The target was a TerB family tellurite resistance protein from Flavobacteriales.

Target sequence: MEEKELTIRDVIYRDMDAMIMAKLKNDGKISIDDLIDIASYLAAGLFRKRWQQKGELTDGEVNVVLGNIGDFCHEHFGENFTQNDYDKIVKISKLLLQKPTFDDDSQSFFEDILKK

Starting nanobody, numbered sequentially along the chain: EVQLQASGGGLVQAGGSLRLSCAASGRISSSSYMAWFRQAPGKEREFVTAISWKQGSTSYTDSVKGRFTISRDNAKNTVYLEMNSLKPEDTAVYYCATIYGWALLSGNYDDYNNYWGQGTQVTVSS

Backbone model:
Amino acid sequence: MEEKELTIRDVIYRDMDAMIMAKLKNDGKISIDDLIDIASYLAAGLFRKRWQQKGELTDGEVNVVLGNIGDFCHEHFGENFTQNDYDKIVKISKLLLQKPTFDDDSQSFFEDILKK
Amino acid sequence: EVQLQASGGGLVQAGGSLRLSCAASGRISSSSYMAWFRQAPGKEREFVTAISWKQGSTSYTDSVKGRFTISRDNAKNTVYLEMNSLKPEDTAVYYCATIYGWALLSGNYDDYNNYWGQGTQVTVSS
């Protein structure tokens, strides 16, 4: 029996969903700021992983990741997820990746969310 | 439009177990969530647990974590709530609902498109 490989879209949708669900408060809600943080750290983590694997990160690869994150957010949150929110994810993901502490920060972020 | 039917409630002693079911008649969007809420007499309806329809990720309110398990069967259009180690404070009418993703966002978002099934009574005696 042959297992299907997950596409980058499948990985993004799975991980966004898992982190959002792990971050829900006791009233079943998540803030827009927490959503932006989740998306930004996921994007930056994927950029870092690709760069480590190939020694480069193309604009095309960046656009595929951010495009799929945007698609996820639009499909799930509709008009309550604005262009300004998306622009924040783009900006924050790139700033996070540039920090010298990013690898530690990212690990801490995901561990805190997924251990809850 | 999705119609929901919750069932499986009843009377149990503290420490006992129950399994609730919620069958849906209609297509559930891959970007939707199924949730259980409960309402005790004289109290506001409160969130209990949710599961994402496509991915299966789960969330639980703190008071039920470790005791309740939500699961889904996509083929049967059904979600389940396994309730173990039941306490008198779990006594409530339990409702299942579909929840669109935008309804998860804080800040007074309108949930007009959330669908609620009829509730099923769970009573836990001491």

All structures and effects on binding described here were computed, and would need to be confirmed by experiment.

## Design 1: L105H

L105H in CDR3 was expected to reduce affinity sharply relative to the starting nanobody. Leu105 had rested against the target's Ile32 and Phe77, and with histidine no reliable binding pose emerged. A polar ring probably suited these hydrophobic neighbours poorly.

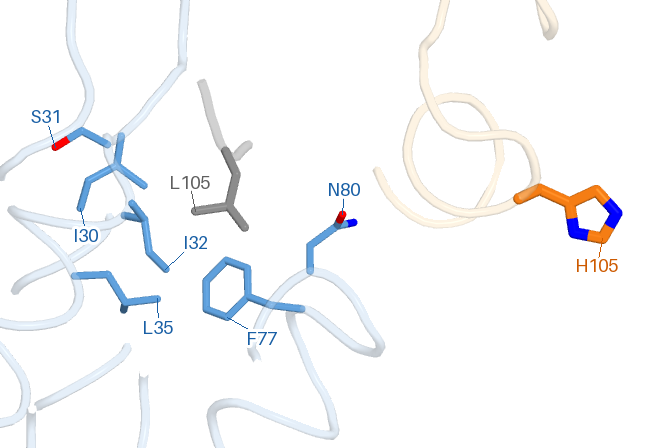
L105H overlaid on the earlier pose near target Ile32 and Phe77, with the old side chain gray, the new one orange and target residues blue. The close-ups each come from a single predicted structure, whose polar contacts are dashed; the discussion ignores those that don't recur across predictions.

## Design 2: G101Q

G101Q, also in CDR3, was expected to reduce affinity greatly. Gly101 had formed a backbone-to-backbone hydrogen bond with target His76, and the variant could not be placed with confidence. The loop may have needed glycine's small size or conformational freedom here.

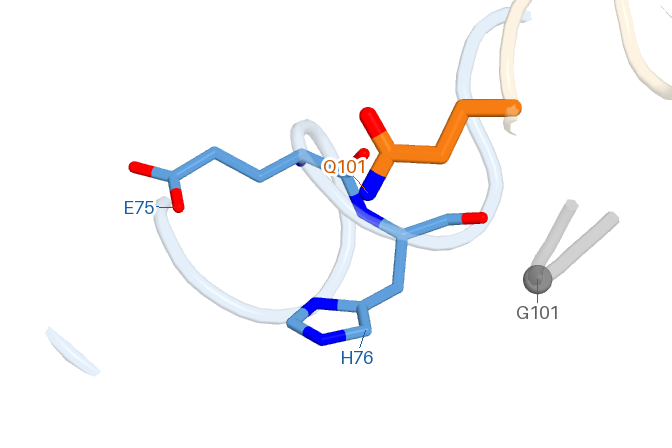
G101Q overlaid on the earlier pose beside target Glu75 and His76.

## Design 3: Q55W

The CDR2 substitution Q55W was expected to enhance affinity, and this design became the current lead. Gln55 had touched only target Asp17, whereas tryptophan lay along Asp10, Tyr13, Arg14 and Asp17. Its broad ring probably buried more of that helix face. Among other shifts, binder Tyr33 gained a hydrogen bond to target Asp17, while binder Ala103 lost one to target Lys29.

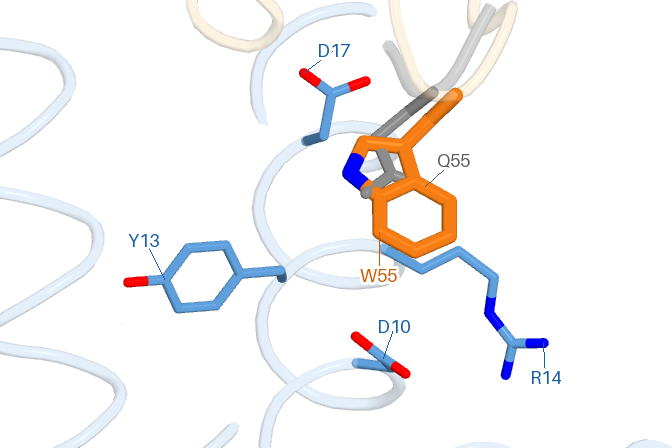
Q55W with target Asp10, Tyr13, Arg14 and Asp17.

## Design 4: G101I and L104Y

Together, G101I and L104Y in CDR3 were expected to reduce affinity far below that of the current lead. Gly101 had only grazed target His76 and Phe77, and the Leu104 backbone had bonded to that of target Ile30. No dependable pose remained. Losing glycine may have been enough, as in design 2, but the two effects could not be separated.

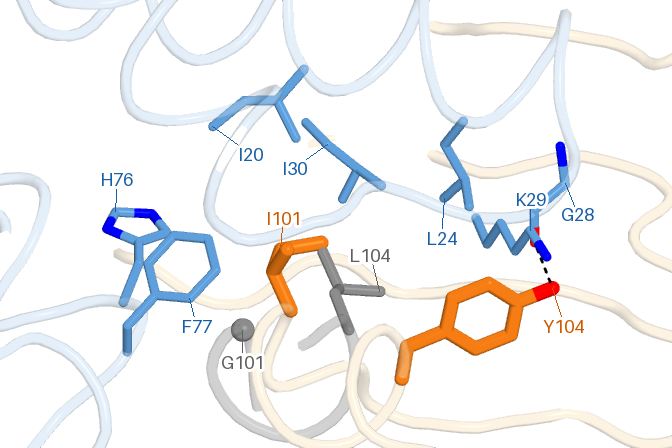
G101I and L104Y among target residues including Ile30, His76 and Phe77.

## Design 5: I51L

I51L in CDR2 was expected to reduce affinity. Both isoleucine and leucine made only marginal contact with target Met21, so the contacts did not explain the loss.

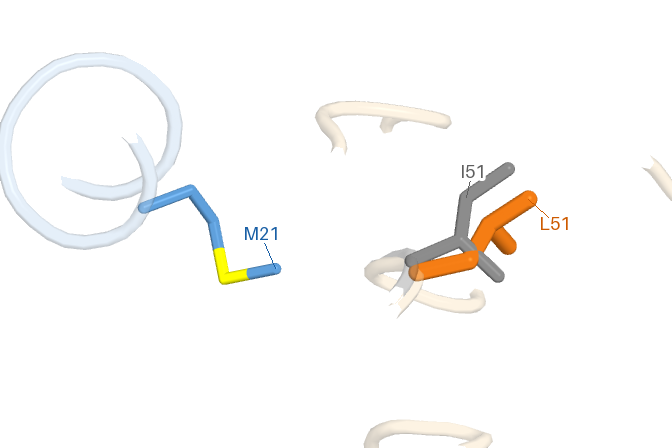
I51L near target Met21.

## Design 6: Y33H and W102F

Pairing Y33H in CDR1 with W102F in CDR3 was expected to enhance affinity greatly, and both joined Trp55 in the current lead. His33 kept tyrosine's hydrogen bond to target Asp17 and its contact with Met21, but no longer reached His76. Trp102 had leaned on target Phe77, whereas Phe102 nestled among Asp17, Ile20, Met21, Phe72, His76 and Phe77. Its backbone bond to His76 survived, though the one to Asn80 did not.

Nearby, the backbone bond to target Ile30 passed from binder Leu104 to Ala103, and binder Leu105 left target Ile32 and Phe77. Binder Ser31 also gained a hydrogen bond to target Glu75. The smaller ring at 102 plausibly fitted better between the target's helices, although neither substitution was tested alone.

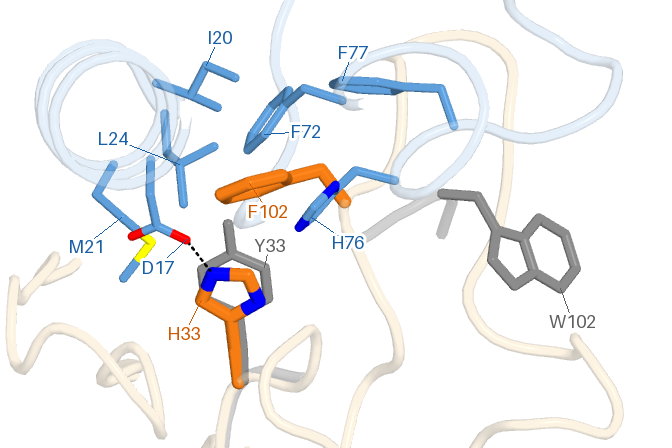
Y33H and W102F near target Asp17, Met21, Phe72, His76 and Phe77, with the old binder overlaid on the new pose.

## Design 7: W55M

W55M in CDR2 was expected to reduce affinity steeply. It removed the ring that had covered the target helix from Asp10 to Asp17, and no convincing pose was found. Methionine is hydrophobic but, like the original glutamine, narrow and flexible, which suggested that a broad, flat surface mattered here.

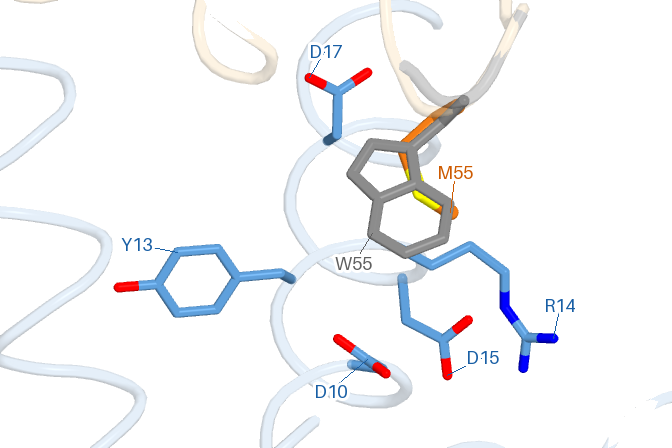
W55M overlaid on the earlier pose beside target Asp10, Tyr13, Arg14 and Asp17.

## Design 8: S31G and S59D

Combining S31G in CDR1 with S59D in CDR2 was expected to reduce affinity severely. Binder Ser31 had bonded to target Glu75 and touched His76. Binder Ser59 had bonded to the backbone of target Met21 while lying against Met21 and Leu24. The variant's pose was uncertain, and the cause could have been the missing hydroxyl at 31, a charge beside hydrophobic residues at 59, or both.

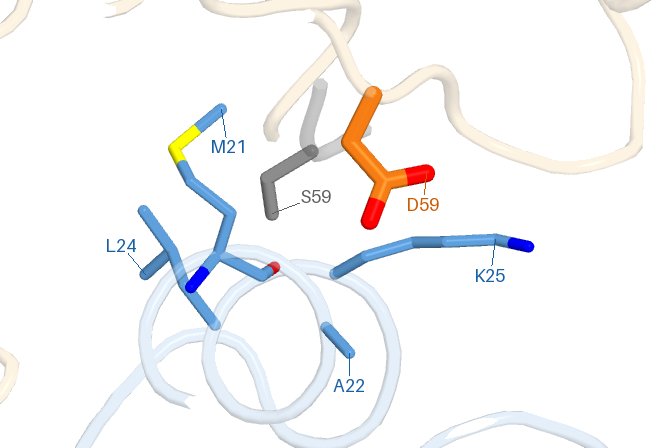
S59D with target Met21, Ala22, Leu24 and Lys25.

## Design 9: S52D

In CDR2, S52D was expected to reduce affinity by a wide margin. Ser52 had hydrogen-bonded to target Asp17, and the variant had no reliable pose. Aspartate probably set one negative charge against another, at a site where binder His33 and Ser57 also formed hydrogen bonds.

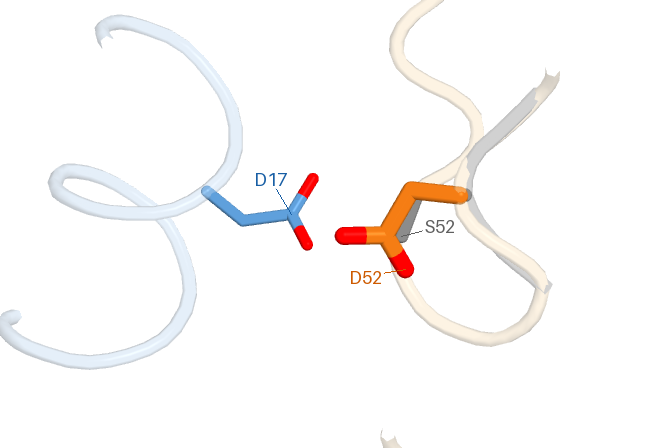
S52D overlaid on the earlier pose next to target Asp17.

## Design 10: F102D

The CDR3 substitution F102D was expected to reduce affinity greatly. Aspartate kept the backbone bond to target His76 and the contact with Phe77, and added a hydrogen bond to Asn80. However, it lost the packing against target Asp17, Ile20, Met21, Phe72 and His76, and neighbouring CDR3 contacts reverted to their pattern before design 6. A new polar bond apparently could not replace a buried aromatic ring.

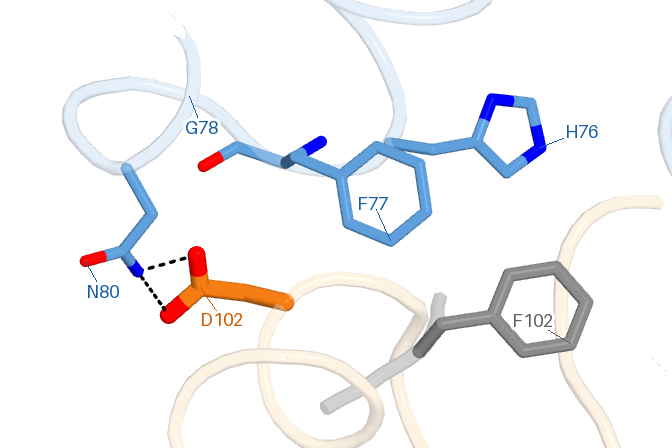
F102D near target His76, Phe77 and Asn80, with the old binder overlaid on the new pose.

## Design 11: G107T and Y109F

G107T and Y109F, both in CDR3, were jointly expected to reduce affinity. The Gly107 backbone had bonded to target Lys29, which threonine only brushed. Tyr109 had also lain against Lys29 and bonded to the backbone of target Asp27 and Gly28, whereas phenylalanine, lacking the hydroxyl, sat against Phe77 and Gly78. A looser hold on the target loop was a likely cause, with each substitution's share unknown.

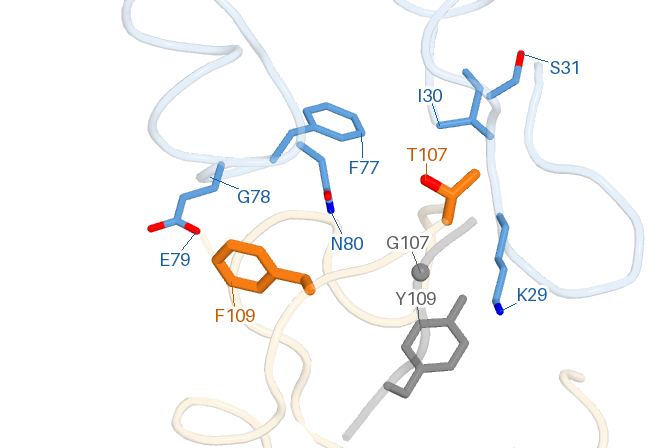
G107T and Y109F near target Lys29, Ile30, Phe77 and Gly78, with the old binder overlaid on the new pose.

## Design 12: L105I

L105I in CDR3 was expected to leave affinity essentially unchanged, and the current lead kept leucine. Both residues lay against target Lys25, Lys29, Ile30 and Ser31 and paired with the Ile30 backbone. The site seemed to accept either aliphatic shape.

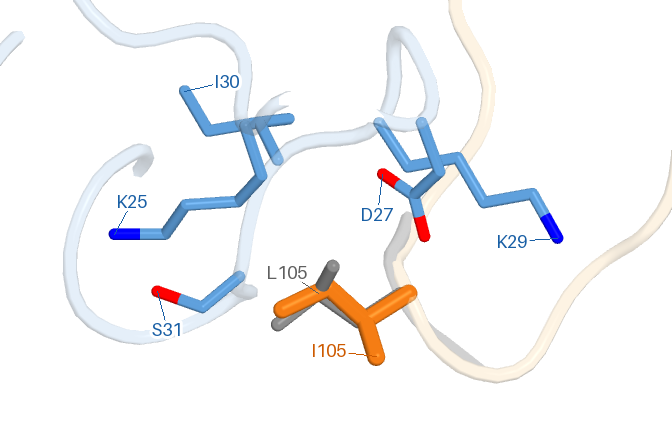
L105I with target Lys25, Lys29, Ile30 and Ser31.

## Design 13: F102W and L104F

The CDR3 pair F102W and L104F was expected to reduce affinity sharply. Tryptophan reached most of the partners of Phe102 but lost target Phe72, and a different hydrogen bond to His76 replaced the backbone pairing. Leu104 had sat among target Ile30, Ile32, Phe77 and Asn80, while Phe104 moved to Leu24 and Gly28 and took over the Ile30 backbone bond from binder Ala103. Added bulk at either position may have forced the loop into a poorer arrangement.

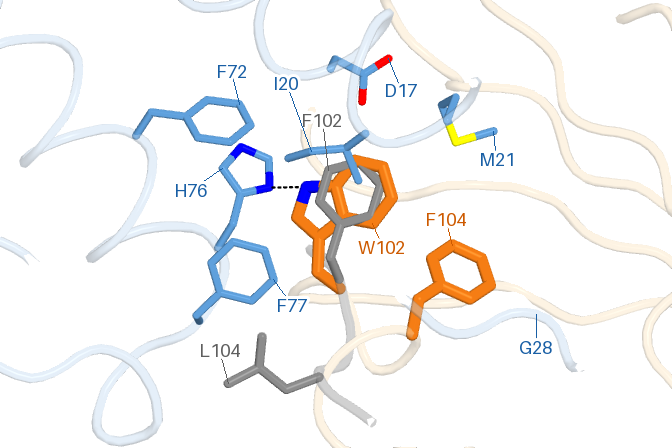
F102W and L104F among target residues including Ile20, Met21, Gly28, His76 and Phe77.

## Design 14: S59K

With S59K in CDR2, a large reduction in affinity was expected. Serine had fitted against target Met21 and Leu24 and bonded to the Met21 backbone, but the lysine variant could not be placed reliably. Along with design 8, this suggested a site suited to a small, neutral side chain.

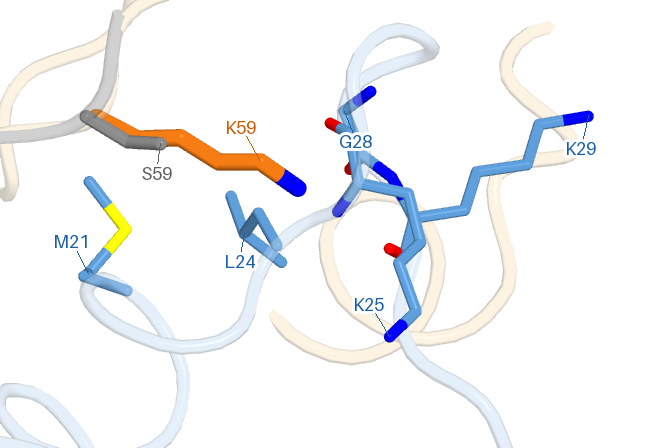
S59K overlaid on the earlier pose near target Met21, Leu24 and Lys25.

## Design 15: S52G

S52G in CDR2 was expected to reduce affinity. Glycine lost the hydrogen bond to target Asp17 and merely skimmed Met21. Other contacts also lapsed, including that of binder Trp55 with target Tyr13. The serine hydroxyl may therefore have both held Asp17 and helped to position CDR2.

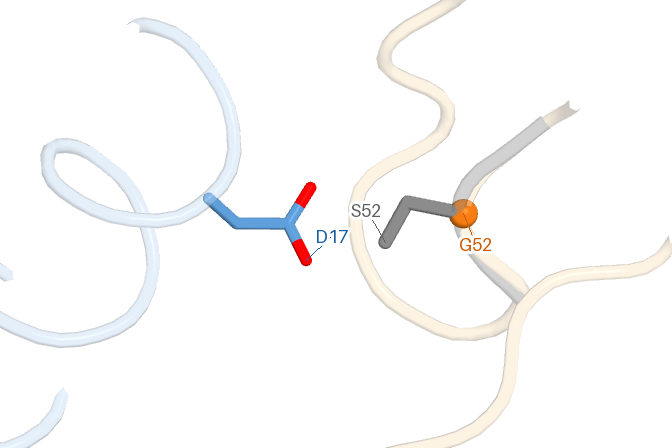
S52G beside target Asp17.

## Design 16: L104R

Introducing L104R into CDR3 was expected to reduce affinity. Leucine had been tucked against target Ile30, Ile32, Phe77 and Asn80, whereas arginine found no lasting contact. Its charge was probably a poor match for this mostly hydrophobic patch.

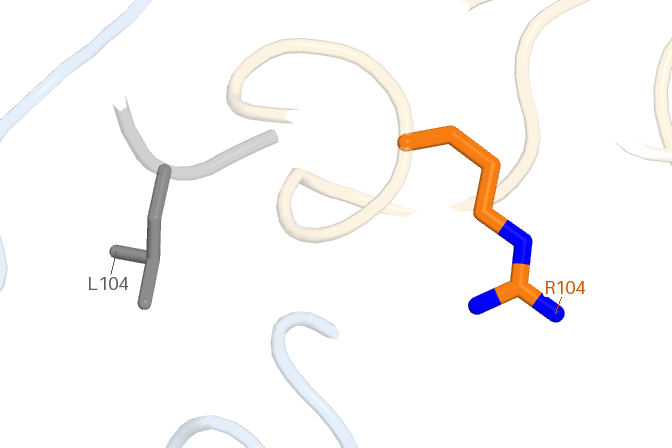
L104R with the old binder overlaid on the new pose and no target residue close enough to draw.

## Design 17: L105R

L105R in CDR3 was expected to reduce affinity severely. Leucine had contacted target Lys25, Lys29, Ile30 and Ser31, and arginine left the pose unresolved. Repulsion from the lysines may have contributed, though the histidine and isoleucine results pointed to a broader preference for aliphatic side chains.

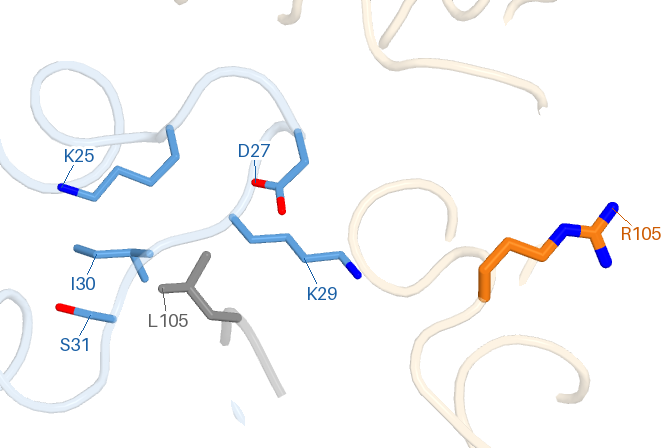
L105R overlaid on the earlier pose near target Lys25, Lys29 and Ile30.

## Design 18: S52A and G101A

S52A in CDR2 and G101A in CDR3 were together expected to reduce affinity greatly. Ser52 had bonded to target Asp17, and Gly101 had lightly touched target His76. No trustworthy pose was obtained. Earlier single substitutions suggested that both the hydroxyl and the glycine mattered, so either loss could have contributed.

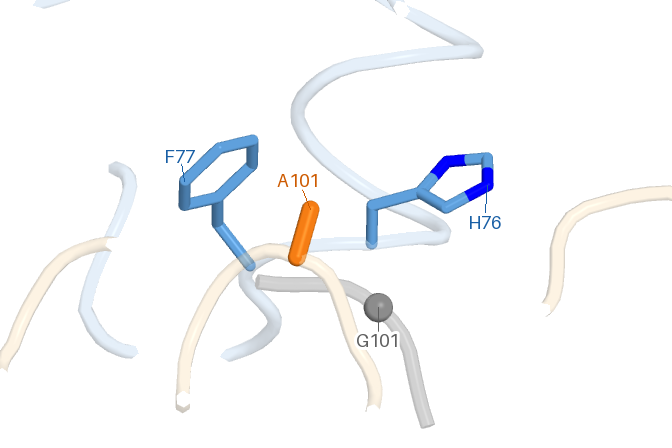
G101A beside target His76 and Phe77.

## The final lead

Design 6 was the best overall. It carried Y33H, Q55W and W102F, which together were expected to enhance affinity greatly over the starting nanobody, and its interface was predicted with confidence.

Final sequence: EVQLQASGGGLVQAGGSLRLSCAASGRISSSSHMAWFRQAPGKEREFVTAISWKWGSTSYTDSVKGRFTISRDNAKNTVYLEMNSLKPEDTAVYYCATIYGFALLSGNYDDYNNYWGQGTQVTVSS

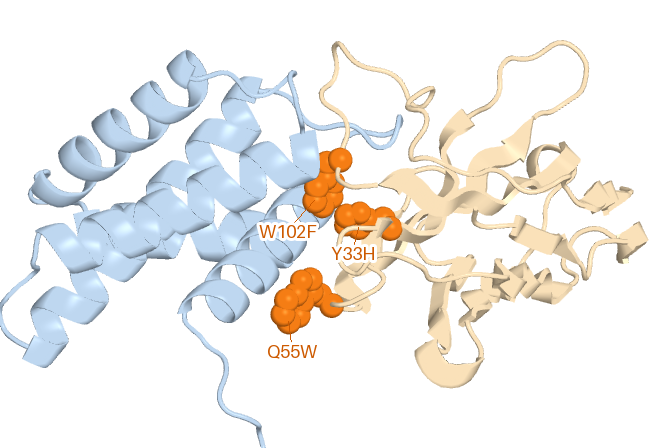
The whole final complex, with the target pale blue, the binder pale orange and the side chains that differ from the start as orange spheres.

## What the predictions favored

The predictions favored aromatic packing against the target's helices. Tryptophan at binder position 55 covered the face from target Asp10 to Asp17. Phenylalanine at 102, introduced with histidine at 33, filled the largely hydrophobic site around target Ile20, Met21, Phe72 and Phe77.

Around these rings, compact hydrogen-bonding side chains were preferred. Binder His33, Ser52 and Ser57 converged on target Asp17, and binder Ser59 held the backbone of target Met21. Framework residues Phe47, Thr61 and Asp62 met the target loop from Asn26 to Gly28, but were never varied.

In CDR3, the predictions favored glycine at 101, leucine at 104 and leucine or isoleucine at 105, with backbone bonds to target Ile30 and His76. Support for keeping binder Ser31, Gly107 and Tyr109 came only from paired substitutions. The changes to avoid were an acidic residue at 52 or 102, a charge at 59, arginine at 104 or 105, leucine at 51, and the loss of Gly101, the Ser52 hydroxyl or the Trp55 ring.